A glutamate on a short helix stood out at the modelled binding site of the target, a gamma-glutamylcyclotransferase AIG2-like domain-containing protein from Pseudoalteromonas. Two loops of the binder, a nanobody, converged on it.

Target sequence: MTVYFNLAYGSNMSSNRLLARLPKAKRIGVAMVEGYKLAYHKKGFDDSGKCDAYYTGDKNDILLGVLYQITAEEKAILDQIEGPRYSICNLTVKHESGEHFDAYCYVANTLDHSLLPYDWYLQHVIAGAKEAQLPEHYVTKICQQVTQVDPDSERSQREFLIHKK

Starting nanobody: QVQLVESGGGMVQPGGSLRLSCAASGFTFSDYSMSWVRRAPGKGPEWVSDIGKSGVFVIYADSVKGRFTISRDNAKNTLYLQMNSLKPEDTALYYCVKREYINNIRKESWGQGTQVTVSS

Co-folded model of the target and the binder:
Amino acid sequence: MTVYFNLAYGSNMSSNRLLARLPKAKRIGVAMVEGYKLAYHKKGFDDSGKCDAYYTGDKNDILLGVLYQITAEEKAILDQIEGPRYSICNLTVKHESGEHFDAYCYVANTLDHSLLPYDWYLQHVIAGAKEAQLPEHYVTKICQQVTQVDPDSERSQREFLIHKK
Amino acid sequence: QVQLVESGGGMVQPGGSLRLSCAASGFTFSDYSMSWVRRAPGKGPEWVSDIGKSGVFVIYADSVKGRFTISRDNAKNTLYLQMNSLKPEDTALYYCVKREYINNIRKESWGQGTQVTVSS
Repeated sequence: MTVYFNLAYGSNMSSNRLLARLPKAKRIGVAMVEGYKLAYHKKGFDDSGKCDAYYTGDKNDILLGVLYQITAEEKAILDQIEGPRYSICNLTVKHESGEHFDAYCYVANTLDHSLLPYDWYLQHVIAGAKEAQLPEHYVTKICQQVTQVDPDSERSQREFLIHKK
Repeated sequence: QVQLVESGGGMVQPGGSLRLSCAASGFTFSDYSMSWVRRAPGKGPEWVSDIGKSGVFVIYADSVKGRFTISRDNAKNTLYLQMNSLKPEDTALYYCVKREYINNIRKESWGQGTQVTVSS
């Protein structure tokens, strides 16, 4: 059976969000890729900025995320959810054990640098980063990202409730 | 009770080297990421470096990249900071910090710090 390793570096780092969409996904652990940094310039269909794995080529830039093992069926579901403004990027990631994995992630193919992420969207990224116990400075930089309020208040309430228990 | 005890500070001339140590006790050291933070005279805390729980992931502030190396020995419950090519602006009280998130709430434990003084 074919499996894929997905590096979830954005809103899908949160297990509550990911498992709601992919209940059979298996968490492999924290992983890193050099030469990339987290950005929020992918143009979402809801007129907000979404996460991007932004290639800089600077080996001092790192992107952290959670590596998930998923099935081919689960990948097809995630491809549909992520939509046509993401493309698949195959890359080798370094797992927290020191082992390397051949993985993939979603990278933006449609950018708008004027958009900000919605506050609830950033909360998914923050919650995932804290759940993964990512290094403090990395989490702090995520928390410092400027956001906008979602004009759809019902969507905003629904999305914030995912992290309440 | 979490205890973090820093050592290895002292006076050194510009261009010199020091190695800081932080002895940890009262928790399972290998389960947590650790940080070095410094406080220069008259300034607030400045983050220096983070290290992941296994020692594989390290991150540095731009001001120390290429000069400082963070490491850990999980068998000895000890965090290290090797500081090379020291500059007067590195003069500070250096703290070992344990940070974690529980239900999105940050929890911190700090050591007492060790003084590093870089002067001619």

Structures and outcomes alike were computed, with nothing measured in the laboratory. Numbering ran sequentially along each chain, without an antibody scheme.

That glutamate, target Glu136, initially met binder Asp50 from CDR2 and Arg99, Tyr101 and Arg106 from CDR3. Binder Val56 and Phe57 lay against the target's strands, while Trp47 rested on target His137 and Ile59 on target Ile62 and Pro135. Each variant was made from, and compared with, the best design so far, termed the reference.

Predicted binding to the target improved after Asn104Gln. This CDR3 residue kept its packing and backbone hydrogen bond with target Lys130. Glutamine, one methylene longer, also reached target Ala127, packing against it and hydrogen-bonding to its backbone, which probably explained the gain. The variant became the reference.

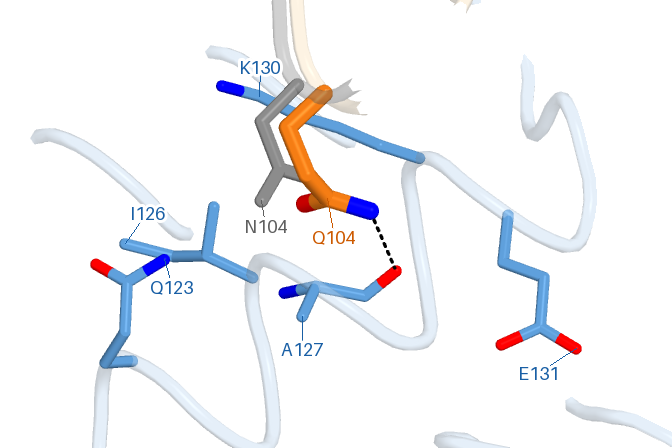
Asn104Gln near target Ala127 and Lys130, with the old side chain gray, the new one orange and target residues blue. Dashes in these pictures mark polar contacts in a single prediction; a bond that most other predictions lack is treated as absent in the text.

Modelling indicated that Val56Arg with Tyr101Phe weakened the interface. Arg56 exchanged packing on target Lys94 for Ser97 and hydrogen-bonded to the backbones of target Glu96 and Ser97. Phe101 preserved tyrosine's packing on target Lys130 and Val139 and its backbone bond to Gln133. These contacts did not clearly explain the decline, and neither substitution was tested alone or retained.

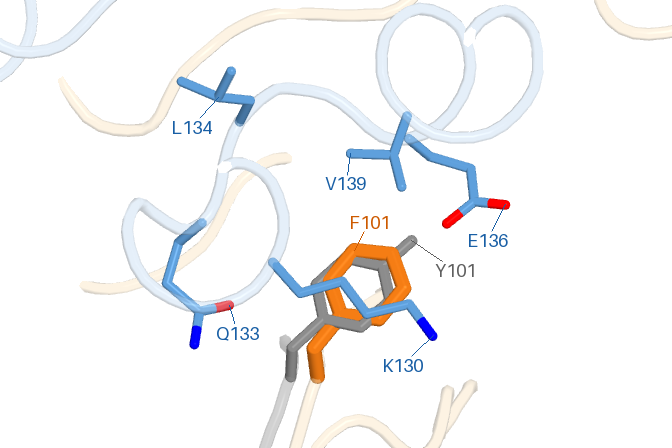
Tyr101Phe beside target Lys130, Gln133, Glu136 and Val139.

When Gln104Ile was introduced into the reference, predicted binding declined sharply. Isoleucine kept only the backbone bond to target Lys130, losing the packing there and both interactions with Ala127. A branched, nonpolar side chain apparently could not replace glutamine's reach and amide group along this helix, so Gln104 stayed.

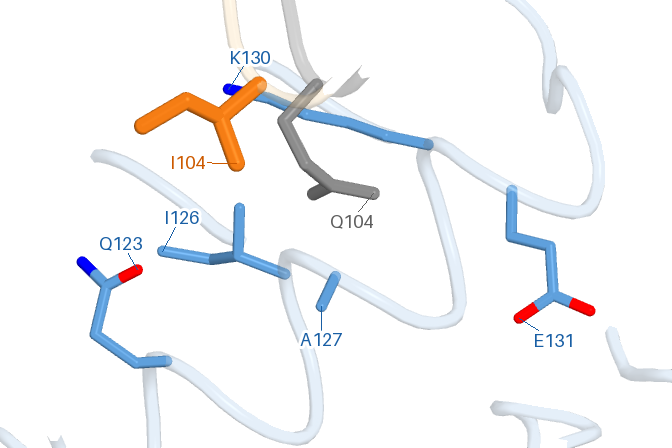
Gln104Ile beside target Ala127, Lys130 and Glu131.

In the Phe57Trp variant, computed recognition of the target was about the same. The larger ring still touched target Val30, Met32 and Glu96, trading Ala31 and His95 for Leu64. Elsewhere, binder Lys53 gained a salt bridge to target Glu96 and Arg106 packed against Glu136, while Val56 left target Gly98. The changes may have balanced out, and the reference kept Phe57.

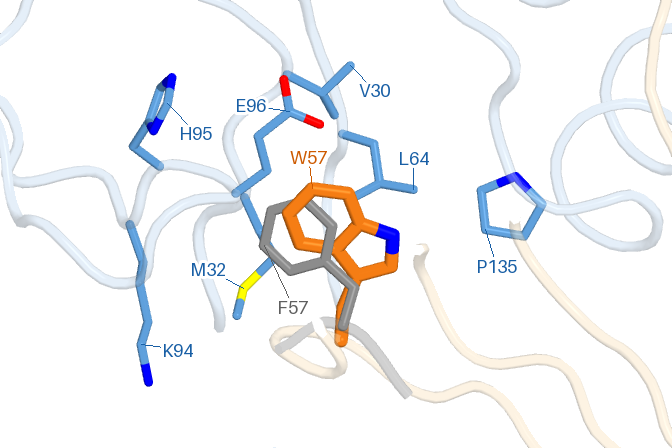
Phe57Trp among target Val30, Met32, Leu64 and Glu96.

Predicted binding was greatly reduced after Phe57Arg and Tyr101Trp together. The complex could not be modelled reliably, leaving the new contacts unknown. A charge facing hydrophobic target Val30 and Met32, or an oversized ring between target Lys130 and Val139, could have been responsible. Both substitutions were discarded.

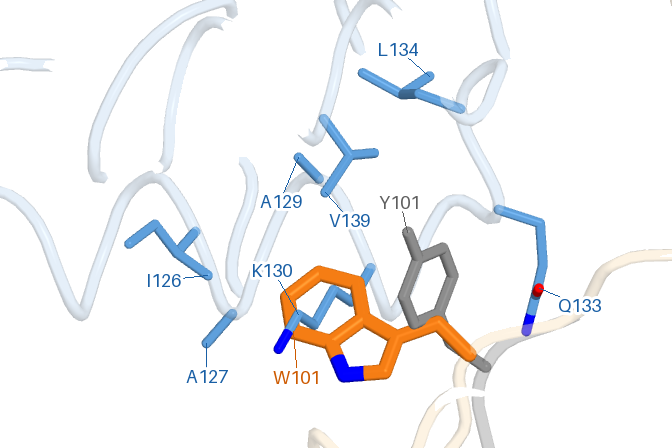
Tyr101Trp, with the variant laid onto the earlier design's pose, near target Lys130, Leu134 and Val139.

According to the model, Phe57Leu with Arg99Lys left the interface about as strong as before. Leucine held on to target Val30, Met32 and Glu96 but not Ala31 or His95, suggesting that hydrophobicity mattered more than aromaticity here. Lys99 rested against target Glu136 without arginine's salt bridge, and binder Arg106 added packing on that glutamate. The reference was unchanged.

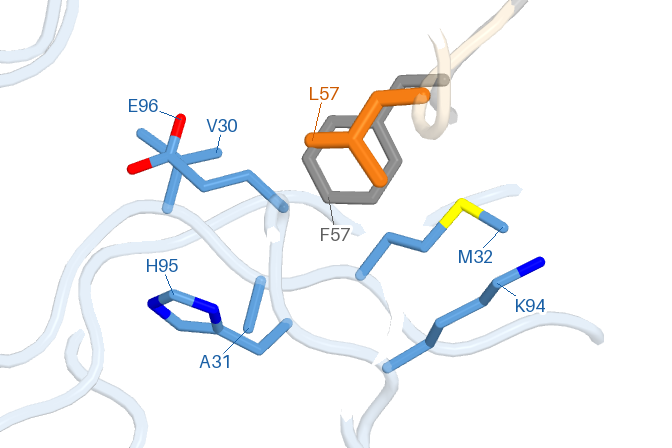
Phe57Leu beside target Val30, Met32 and Glu96.

When Tyr101Met was introduced, predicted binding fell steeply. Tyrosine had lain against target Lys130 and Val139, whereas no dependable binding geometry emerged with methionine. This single substitution suggested that a flexible chain was a poor replacement for the flat, rigid ring, and Tyr101 was kept.

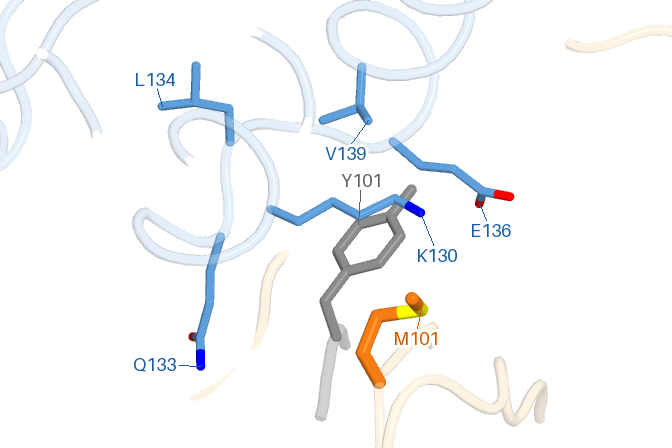
Tyr101Met near target Lys130, Gln133 and Val139.

In the variant combining Arg99Gly and Tyr101Gln, modelled recognition was far poorer. The pair removed a salt bridge to target Glu136 along with the ring beside Lys130 and Val139, and the nanobody's placement became uncertain. Given the methionine result, losing the ring may have sufficed, although the effects were not separated. Neither substitution was carried forward.

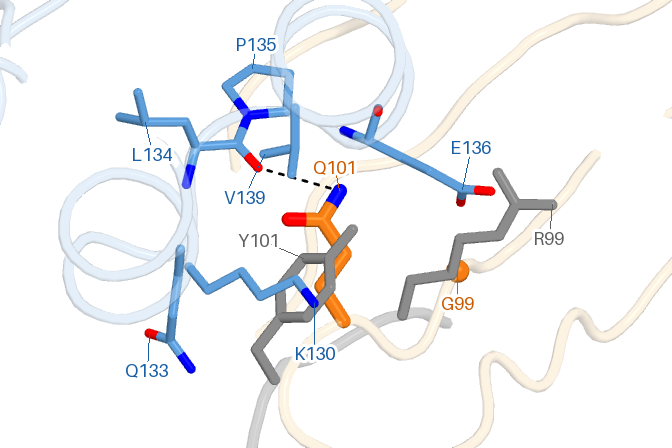
Tyr101Gln and Arg99Gly near target Lys130, Glu136 and Val139.

Computed binding dropped markedly after Arg106Trp. Arginine had formed a salt bridge with target Glu136, which a neutral indole could not supply. No reliable complex was obtained, so lost charge pairing and added bulk both remained plausible causes. Arg106 stayed in the reference.

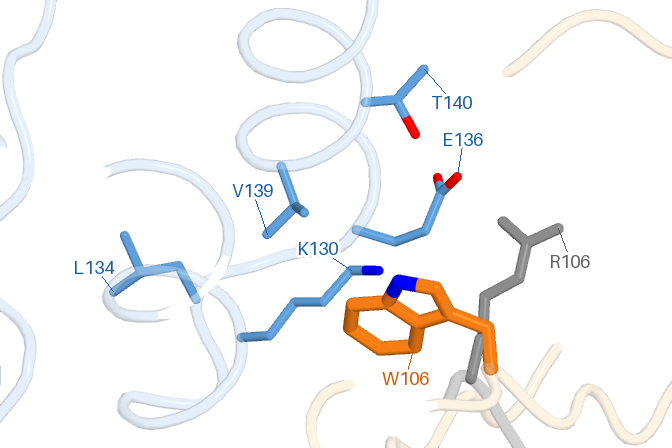
Arg106Trp beside target Glu136, Val139 and Thr140.

The model indicated that Asp50Leu severely weakened the interface. Aspartate had packed against target Pro135 and hydrogen-bonded to the backbones of Glu136 and His137, at the start of a helix, where exposed amide groups typically suit a carboxylate. Leucine's side chain lacked any acceptor, which probably explained why no convincing arrangement emerged. Asp50 was retained.

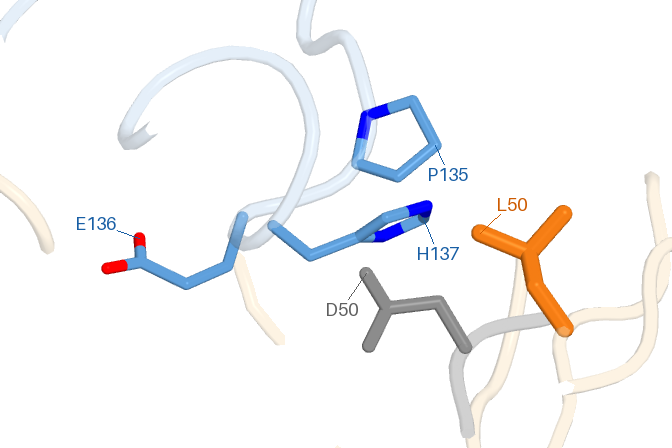
Asp50Leu beside target Pro135, Glu136 and His137.

When Ser33Gly and Arg99Val were introduced together, predicted binding improved. Ser33, in CDR1, had only grazed target Gln133, and glycine made no persistent contact. Val99 still packed against target Glu136 but gave up the salt bridge. The contacts did not account for the gain, and neither substitution could be credited alone. Both entered the reference.

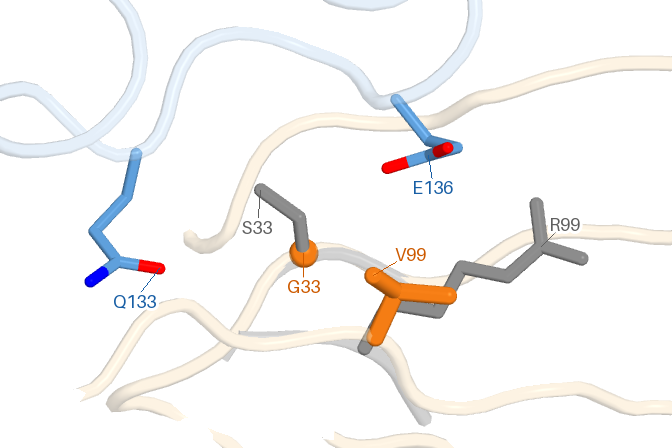
Arg99Val and Ser33Gly near target Gln133 and Glu136.

In the Gly33Asn variant, predicted recognition was better. Where glycine had offered no lasting contact, asparagine hydrogen-bonded to the backbone of target Gln133, its short amide apparently suiting this loop. A salt bridge between binder Lys53 and target Glu96 also appeared and may have contributed. This variant became the reference.

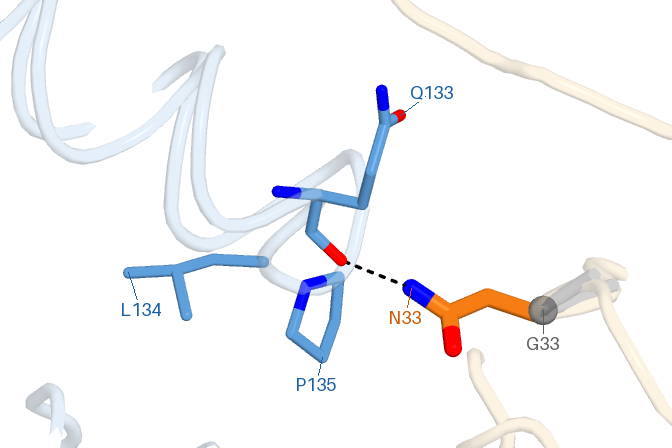
Gly33Asn beside target Gln133, Leu134 and Pro135.

Modelled binding was essentially unchanged after Ile105Thr. Neither side chain at this CDR3 position engaged the target consistently, which probably explained why a smaller, more polar residue made little difference. The reference kept Ile105.

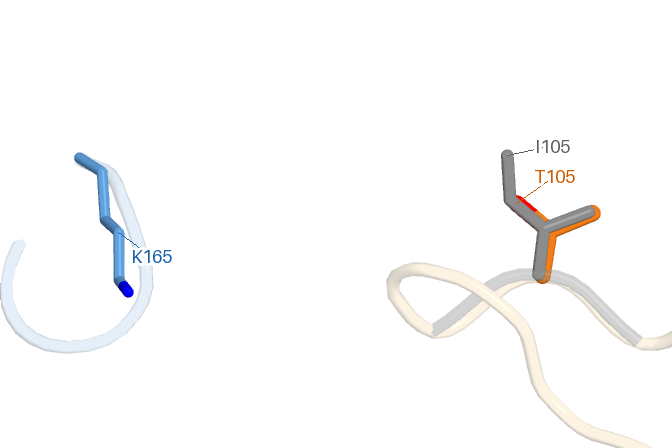
Ile105Thr shown with target Lys165.

Modelling indicated that Asn33Trp with Gln104Ala weakened the interface. Trp33 packed against target Pro135 in place of the hydrogen bond to Gln133, and Ala104 retained only its backbone bond to target Lys130. Binder Asp50 lost both bonds to the target backbone and Lys53 its salt bridge, although binder Lys65 gained packing and a hydrogen bond with target Asn60. The bulky tryptophan may have disturbed Asp50, but either substitution could have caused the decline, and both were dropped.

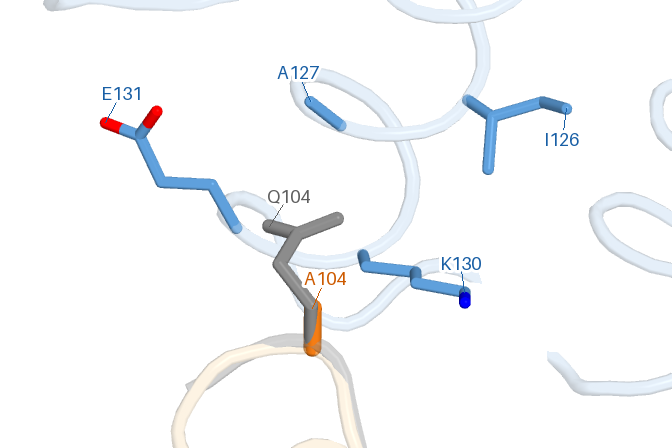
Gln104Ala beside target Ala127 and Lys130.

When Ser54Gly was introduced, predicted binding held steady. Serine's hydrogen bond to the backbone of target Glu96 gave way to a glancing contact, suggesting that this bond contributed little overall. The substitution was not adopted.

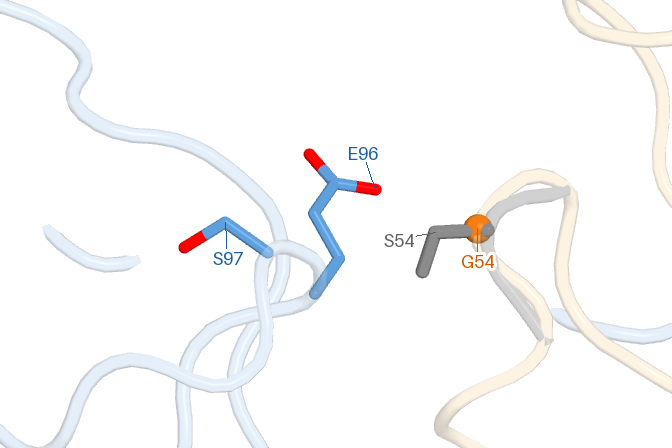
Ser54Gly beside target Glu96 and Ser97.

The best design was the Gly33Asn variant, which differed from the starting nanobody by Ser33Asn, Arg99Val and Asn104Gln. Its interface was modelled with confidence, and its predicted binding was far better than at the start.

Final nanobody: QVQLVESGGGMVQPGGSLRLSCAASGFTFSDYNMSWVRRAPGKGPEWVSDIGKSGVFVIYADSVKGRFTISRDNAKNTLYLQMNSLKPEDTALYYCVKVEYINQIRKESWGQGTQVTVSS

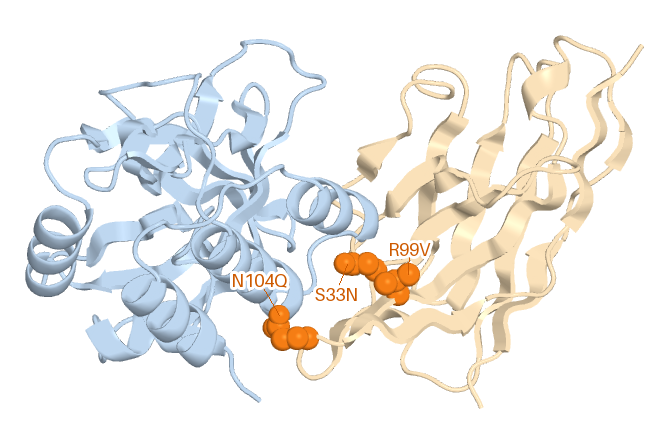
The whole final complex, with the target pale blue, the binder pale orange and the side chains that differ from the start as orange spheres.

Overall, the predictions favored a binder that held target Glu136 in two ways, with aspartate at position 50 bonding to its backbone, despite their like charges, and arginine at 106 pairing with its side chain. They also favored tyrosine at 101 against target Lys130 and Val139, a long amide at 104 reaching target Ala127, and a short amide at 33 for the backbone of target Gln133. Position 57 suited a hydrophobic residue over target Val30 and Met32, with phenylalanine, tryptophan and leucine all accommodated. Position 99 needed no positive charge, and positions 54 and 105 tolerated the smaller residues tried. The predictions argued against hydrophobic replacements at 50, 104 and 106 and against removing the ring at 101. Arginine at 56 or 57 and tryptophan at 33 or 101 also appeared unfavorable, though only on the evidence of paired substitutions.